The target is a DNA-binding transcriptional regulator of the Lrp family, from the Terrabacteria group.

Target sequence: MREILELLEKDSTLGHDTLATMTGRSVAEVTAQVEEWERAGVIRRYKAVVDWEKVDGDSGEVTAFIDVAVTPARGVGFDDVAERIARFDEVLSCYLVSGGHDLRCTVVGPNIRAVSDFVSRKLSTIDRVQATATHFVLKTHKRDGDSFSDPEPDHRLPVTP

Starting binder sequence: GIMYSLIIILNTKEGTLSMFKRPSEKEIVKLIESFFDEVDKRGITEKDIQSMSITIEKEEEDD

Predicted structure:
């Protein structure tokens, strides 16, 4: 059944009848399993992948990567700080990472100034946040496996004799 | 009180604008605002930016 999740993750518009054919299963089996995954929260939600640059052009939102160093505290892990940070609507992702910093986040805002305000007012002043390093995204070529710079494909395939 | 290290580095095709300060918590927002006011005065727009970073770090006090 795992294969059904993989197919849906690549193309969530696939109907249950198509999934059934592709996996050699009955439509009833596929439907029951997908509904169970939705009920159990294995499938969290469905959404479109949108290229907002094509919608808004240069006036779209700005994204930044933020590395966060967290002050160690006796008997306290990083999960509560990470959860506090993740609750901000500006935060699109928040990961506990290995390396020189403890958390790796992405933040969005209408412009560079707004993101800078978020960092300075809300993020850097959190009690256990020791340091932040913010780097602004100038161009997104690919995110989460989705390419955003593809022109229409060239239909001339490589020819072998 | 807690003091911070504030480092802002903005690289453009025409040069680099930077700020190195050691503010208190209250001063951080005002310093960032003043940096952007200088950016505006120089006529720097987002299309001119080649890279930009902001680093904010708490400095330890001796106990």
């Amino acid at each position: 059944m795992r294969e059904i999740l993989e197919l849906l993750e690549k193309d969530s518009t696939l109907g249950h009848d198509t999934l059934a054919t592709m996996t050699g299963r009955s439509v009833a089996e596929v439907t029951a399993q997908v509904e169970e995954w939705e009920r159990a929260g294995v499938i969290r939600r469905y959404k479109a992948v949108v290229d907002w640059e094509k919608v808004d052009g240069d006036s779209g939102e700005v994204t930044a990567f933020i590395d966060v160093a967290v002050t160690p505290a006796r008997g306290v892990g990083f999960d509560d700080v990470a959860e506090r940070i993740a609750r901000f609507d500006e935060v699109l992702s928040c990961y506990l990472v290995s390396g020189g910093h403890d958390l790796r986040c992405t933040v969005v805002g209408p412009n560079i100034r707004a993101v800078s305000d978020f960092v300075s007012r809300k993020l850097s002043t959190i009690d256990r946040v020791q340091a932040t390093a913010t780097h602004f995204v100038l161009k997104t070529h690919k995110r989460d496996g989705d390419s955003f710079s593809d022109p229409e494909p060239d239909h001339r395939l490589p020819v072998t004799p | 009180g807690i003091m911070y290290s504030l480092i802002i580095i903005l690289n453009t095709k025409e040069g680099t604008l930077s700020m190195f300060k050691r503010p208190s918590e209250k001063e951080i927002v005002k310093l960032i605002e003043s940096f952007f006011d200088e950016v505006d005065k120089r006529g720097i727009t987002e299309k001119d930016i080649q890279s930009m970073s902001i680093t904010i770090e708490k400095e330890e006090e001796d106990d």

Nothing here comes from a binding experiment; every structure and outcome is a computed prediction.

Q: If we change the binder's Ser51 to Ile, Ile54 to Trp and Lys58 to Asp, does its predicted hold on the target change?

A: Yes, it weakens greatly, and no reliable bound structure emerges. All three positions lie in the binder's third strand, which pairs with a target strand. In the parent sequence, Ser51 grazes target Leu138, Ile54 rests against target Ser116 and Phe136, and Lys58 hydrogen-bonds to the backbone of target Ile126, Asp127 and Val129. Tryptophan may be too bulky, and aspartate cannot donate those bonds.

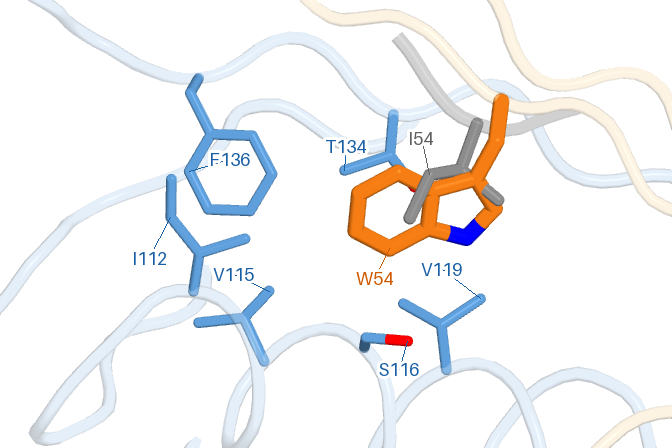
Ile54 to Trp near target Ser116, Thr134 and Phe136, with the old side chain gray, the new one orange and target residues blue. Throughout, dashed lines are the polar contacts of just the one model drawn; the text counts only contacts that most of the models share.

Q: Assuming a mutant with Phe36 to Tyr and Lys58 to Arg were built, would it outbind the parent sequence?

A: Probably not; they are predicted to be even. On the binder's helix, Tyr36 still lies against target Ile112, Arg113 and Ser116, and adds a hydrogen bond to that serine. Arg58 preserves lysine's bonds to the target loop. Binder Asp37 loses its salt bridge with target Arg113, while binder Glu33 escapes the like charge of target Asp117. Gains and losses may cancel, and the parent sequence stays.

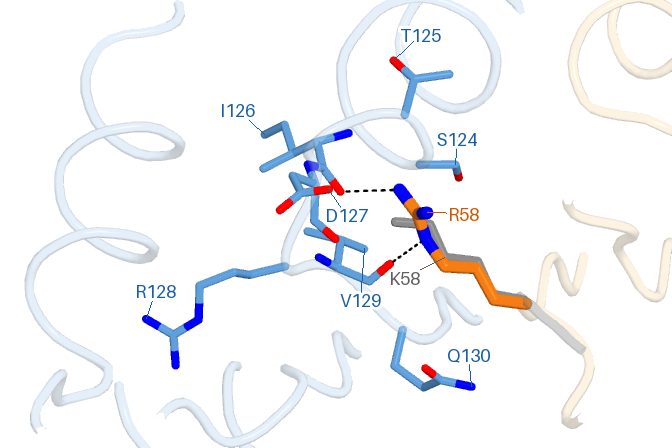
Lys58 to Arg beside target Ile126, Asp127, Val129 and Gln130.

Q: Does changing Ser53 to His and Ile56 to Ser make the binder less effective in the predictions?

A: Yes, much less effective. His53 touches target His135 just as serine does. Ser56 keeps the strand's backbone bond to target Thr132 but loses isoleucine's packing against target Ser120 and Ser124, and binder Ile54 loses contact with target Ser116. The likely cost is a gap between the binder's strand and the target's helix.

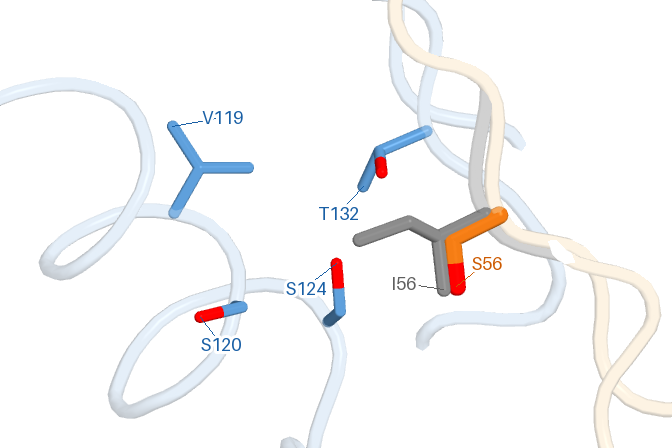
Ile56 to Ser among target Val119, Ser120, Ser124 and Thr132.

Q: With Val29 to Ala and Met52 to Leu swapped in, is the binder expected to hold on any differently?

A: Yes, it is predicted to hold on better, and this mutant becomes the parent sequence. Ala29, on the helix, keeps target Arg121 but gives up Ser120. Leu52, on the strand, still meets target Ile112 and Phe136, without the backbone bond to the latter. Binder Phe36 and Ile54 leave target Ser116, and binder Glu33 is no longer near target Asp117. Less repulsion may help, but these mostly lost contacts do not explain the gain well.

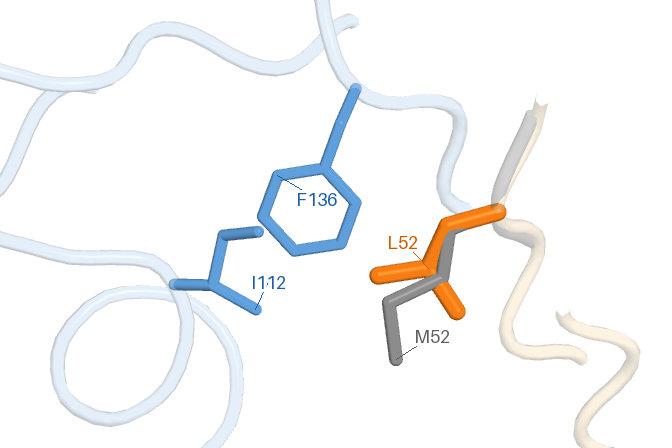
Met52 to Leu against target Ile112 and Phe136.

Q: Would a mutant carrying Phe36 to Tyr, Asp40 to Glu and Lys58 to Tyr beat the parent sequence at binding?

A: Probably not; it is predicted to fall short. Tyr36 again bonds to target Ser116, and Glu40 preserves the helix's salt bridge with target Arg113. Tyr58 keeps its backbone bonds with target Gln130 but loses those to target Ile126, Asp127 and Val129. That is the likeliest cause, since lysine's flexible, positive tip suits a cluster of backbone oxygens better than a ring does.

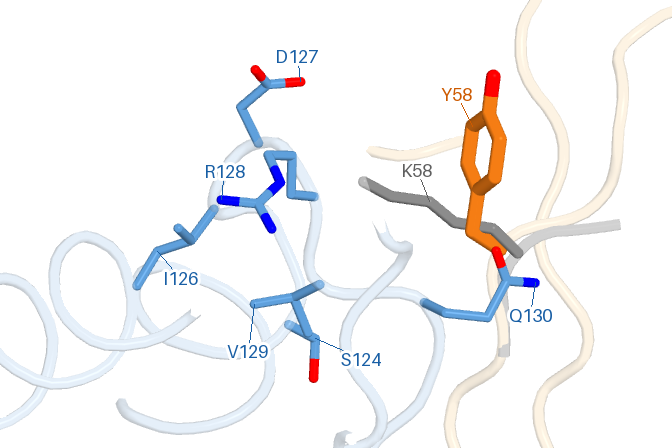
Lys58 to Tyr beside target Ile126, Asp127, Val129 and Gln130.

Q: Do Lys21 to Arg and Ile32 to Val reduce the binder's predicted effectiveness?

A: No, it is about equally effective. Position 21, in the second strand, has no lasting target contact with either residue. Val32, on the helix, settles against target Ser116 and Ser120, which isoleucine only brushes, and binder Phe36 and Ile54 regain target Ser116. These added contacts bring no evident benefit, and neither substitution is kept.

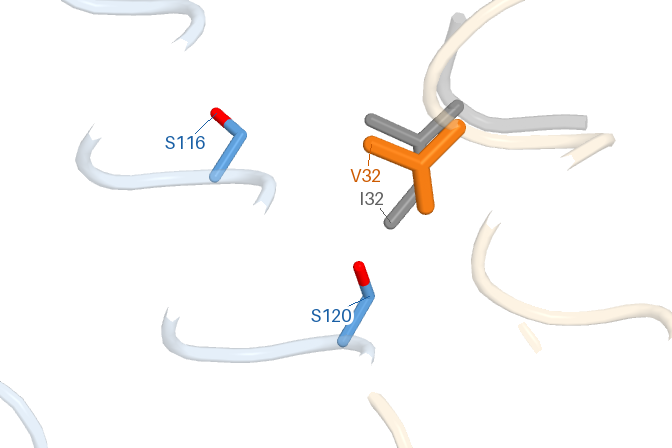
Ile32 to Val facing target Ser116 and Ser120.

Q: If we swap in Glu46 to Ile and Ser53 to Thr, does the modelled grip on the target change?

A: Not really; it is much as before. Glu46, in a binder loop, leans on target Ile112, whereas Ile46 finds no consistent partner. Thr53 meets target His135 as serine does. The glutamate's contact appears dispensable, and the parent sequence is unchanged.

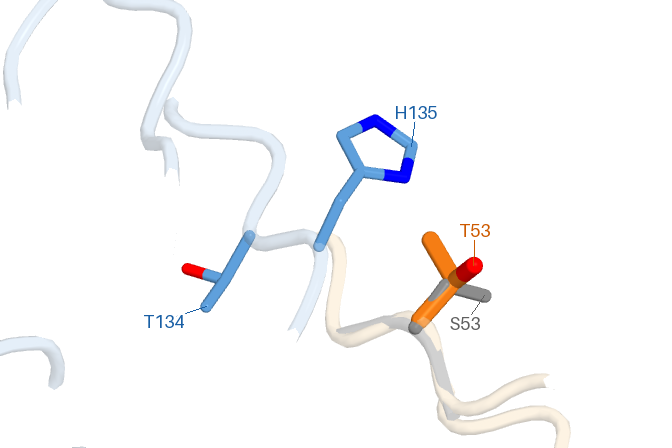
Ser53 to Thr next to target Thr134 and His135.

Q: Supposing Phe36 to Arg, Ile49 to Val and Ile54 to Gln were made together, would the mutant bind better?

A: Probably not; it is predicted to fall far short, with no dependable placement on the target. In the parent sequence, Phe36 covers target Ile112 and Arg113, loop residue Ile49 skims target Ile112 and Leu138, and Ile54 sits against target Phe136. Two hydrophobic contact residues turn polar, and Arg36 would bring a positive charge near target Arg113. Either change could be responsible.

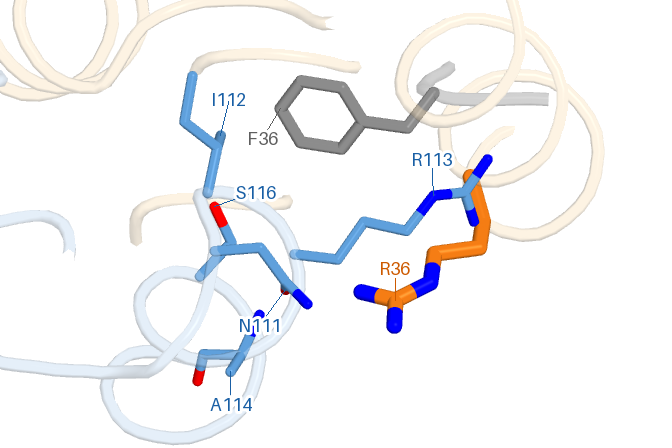
Phe36 to Arg near target Ile112, Arg113 and Ser116, with the mutant laid onto the earlier design's pose.

Q: Is the binder predicted to be less effective with Ile28 to Phe, Ala29 to Trp and Lys58 to Arg?

A: Yes, far less effective. Phe28 and Trp29 keep their positions' partners, target Ser120 and Arg121, and gain none. Arg58 bonds to the backbone of target Ile126 and Val129 but misses Asp127. Arginine is tolerated there alongside Tyr36, so crowding by two large rings on the binder's helix is a plausible cause, though the contacts do not show it.

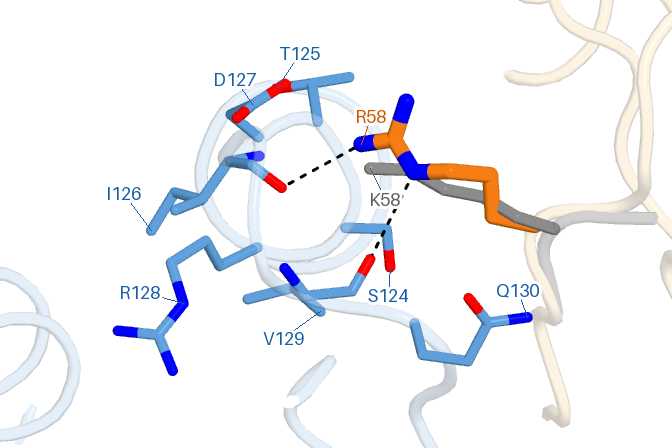
Lys58 to Arg near target Ile126, Asp127 and Val129.

Q: If Phe36 to Gln and Lys58 to Arg go in, does the binder hold the target any differently?

A: Yes, its predicted hold weakens. Gln36 hydrogen-bonds to target Ser116 and still touches Arg113, but loses Ile112. Arg58 forms a salt bridge with target Asp127, yet of the three backbone bonds to that loop only the one to Ile126 survives. The new polar contacts seem a poor exchange for the aromatic packing and lost bonds.

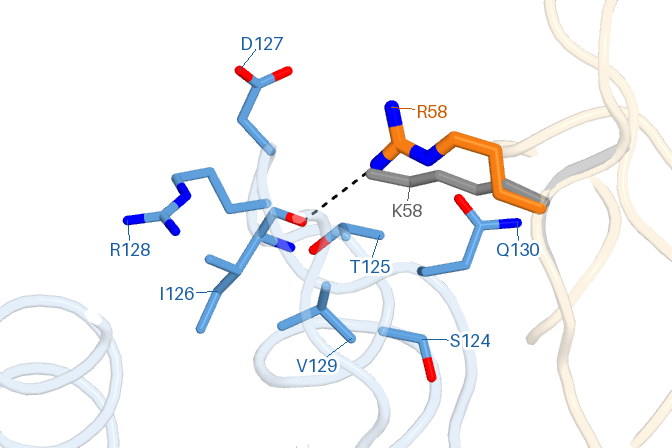
Lys58 to Arg with target Ile126, Asp127 and Gln130.

Q: Assuming we built Ser51 to Asp with Leu52 to Phe, would it surpass the parent sequence?

A: Probably not; its computed binding is weaker. Asp51, like serine, only grazes target Leu138. Phe52 meets the same target Ile112 and Phe136 as leucine, and binder Phe36 regains target Ser116. The contacts offer no clear explanation, though the ring may fit poorly or the charge may be unwelcome beside a hydrophobic patch.

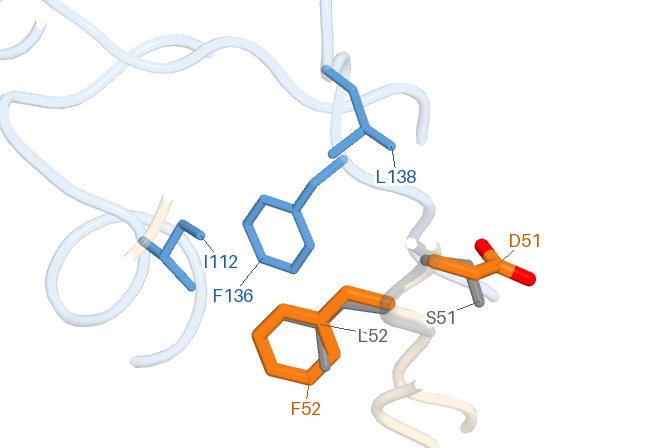
Leu52 to Phe and Ser51 to Asp by target Ile112, Phe136 and Leu138.

Q: Do Ala29 to Leu, Thr55 to Arg and Lys58 to Tyr render the binder less effective?

A: Yes, by a large predicted margin. Leu29 reaches target Asp117 as well as Arg121, while Arg55, like threonine, hardly meets target Thr132 and Ala133. Tyr58 again gives up the three bonds to the target loop. Both Tyr58 mutants fare poorly, which points to that loss, and extra bulk at position 29 may add to it.

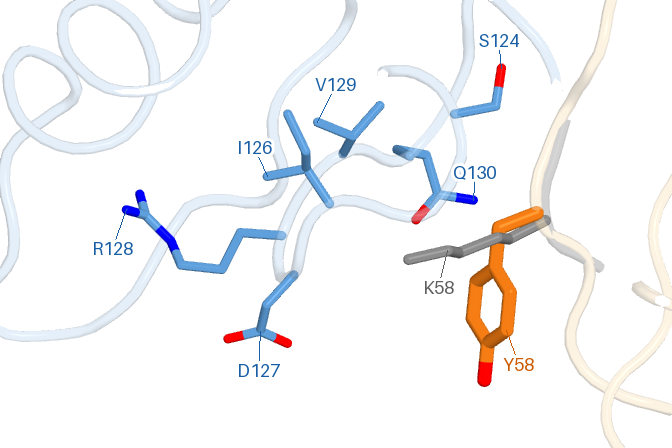
Lys58 to Tyr near target Ile126, Asp127 and Val129.

Q: Does swapping in Glu46 to Met and Gln50 to Pro alter the binder's expected hold?

A: Yes, it loosens. Met46 rests on target Ile112 as glutamate does, and position 50 stays at the fringe of target Leu138, so the contacts leave the decline unexplained. Proline restricts the backbone and lacks an amide hydrogen, which could disturb the start of the binder's third strand.

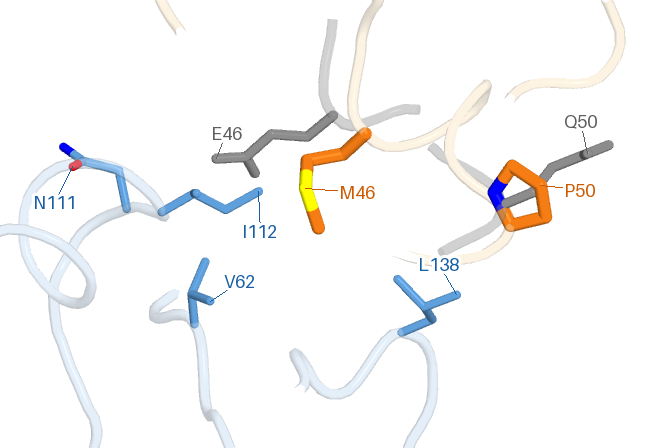
Glu46 to Met and Gln50 to Pro near target Val62, Ile112 and Leu138.

Q: Were Ile28 to Leu, Glu33 to Met and Glu46 to Phe combined, would the mutant outbind the parent sequence?

A: Most likely, yes; it is predicted to bind better and becomes the parent sequence. Leu28 keeps target Ser120. Met33 lies along target Arg113, Ser116 and Asp117, where glutamate only brushes Arg113. Phe46 extends the loop's contact from target Ile112 to Val62 and Leu138, and binder Lys58 now also leans on target Val129. Broader nonpolar packing probably helps, though no single substitution can be credited.

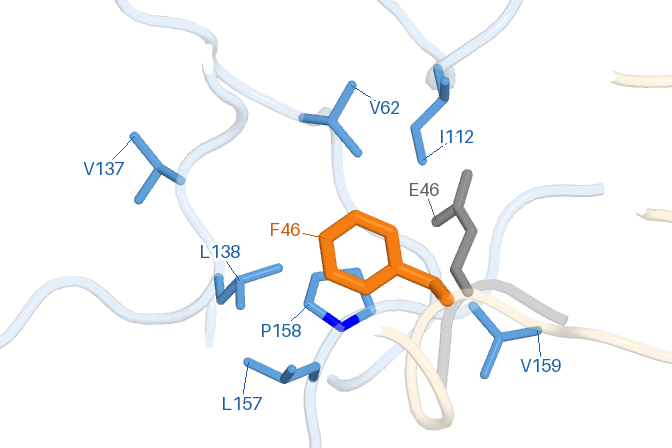
Glu46 to Phe among target Val62, Ile112 and Leu138.

Q: Do Ser53 to Thr and Glu57 to Arg make the modelled binder less effective?

A: No, it is about as effective. Thr53 keeps target His135 and Arg57 keeps target Ala131, while binder Met33 slips off target Ser116. Tolerance of a charge reversal suggests that strand position 57 depends little on charge. Neither substitution is carried forward.

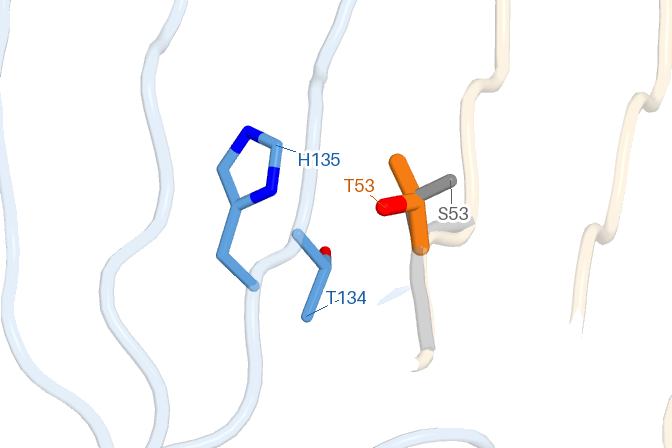
Ser53 to Thr alongside target Thr134 and His135.

Q: If we introduce Lys21 to Arg and Thr55 to Asn, does the predicted hold shift?

A: Not really; it stays about level. Position 21 again has no lasting target partner. Asn55 rests on target Ala133, where threonine only skims Thr132 and Ala133. That seems too minor a change to matter, and the parent sequence stands.

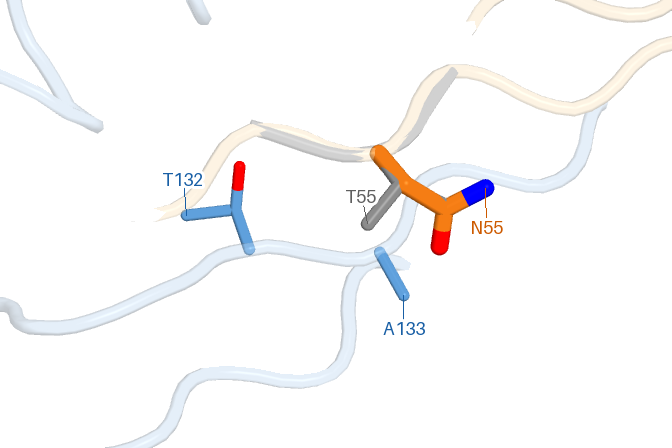
Thr55 to Asn next to target Thr132 and Ala133.

Q: Assuming a mutant with Lys47 to Ala and Ile54 to Gln were built, would it beat the parent sequence?

A: Probably not; it is predicted to be far weaker, with no trustworthy bound arrangement. Loop residue Lys47 has no stable target contact to lose. Ile54, however, presses on target Phe136 and pairs its backbone with target Thr134. A polar amide in that hydrophobic spot is the likelier cause, consistent with the other Gln54 mutant.

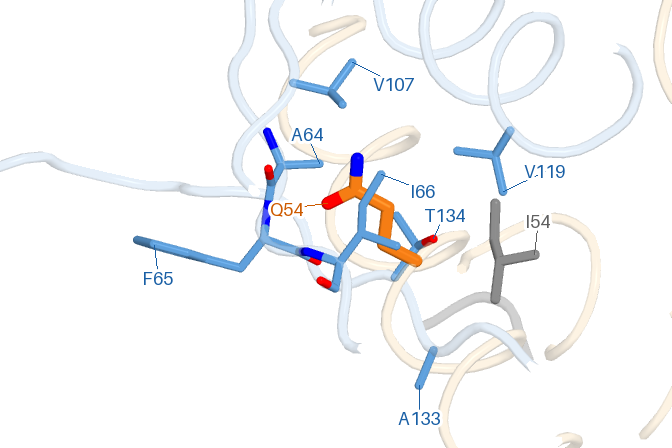
Ile54 to Gln near target Val119, Ala133 and Thr134, with the mutant laid onto the earlier design's pose.

The best design overall carries Ile28 to Leu, Val29 to Ala, Glu33 to Met, Glu46 to Phe and Met52 to Leu. It is predicted to bind better than the starting binder, with a confidently modelled interface.

Final binder sequence: GIMYSLIIILNTKEGTLSMFKRPSEKELAKLIMSFFDEVDKRGITFKDIQSLSITIEKEEEDD

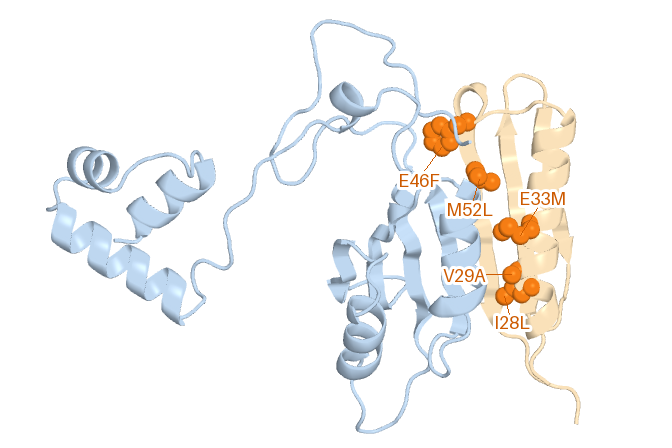
The whole final complex, with the target pale blue, the binder pale orange and side chains that differ from the start as orange spheres.

The predictions favor a binder strand paired with target Gln130, Thr132 and Thr134, with hydrophobic Leu52, Ile54 and Ile56 packed against the target. At its end they favor Lys58, bonding to the backbone of target Ile126, Asp127 and Val129; arginine is an inconsistent substitute. On the binder's helix they favor a small residue at 29, an aromatic at 36, and acidic residues at 37 and 40 facing target Arg113. Leu28, Met33 and the loop's Phe46 are favored as a group, with Phe46 covering target Val62, Ile112 and Leu138. Binder positions 21, 53, 55 and 57 tolerate some change.

Since every mutant combines substitutions, the cautions are inferences. The predictions disfavor glutamine or tryptophan at 54, serine at 56, tyrosine or aspartate at 58, glutamine or arginine at 36, bulk at 29, and possibly proline at 50 and phenylalanine at 52.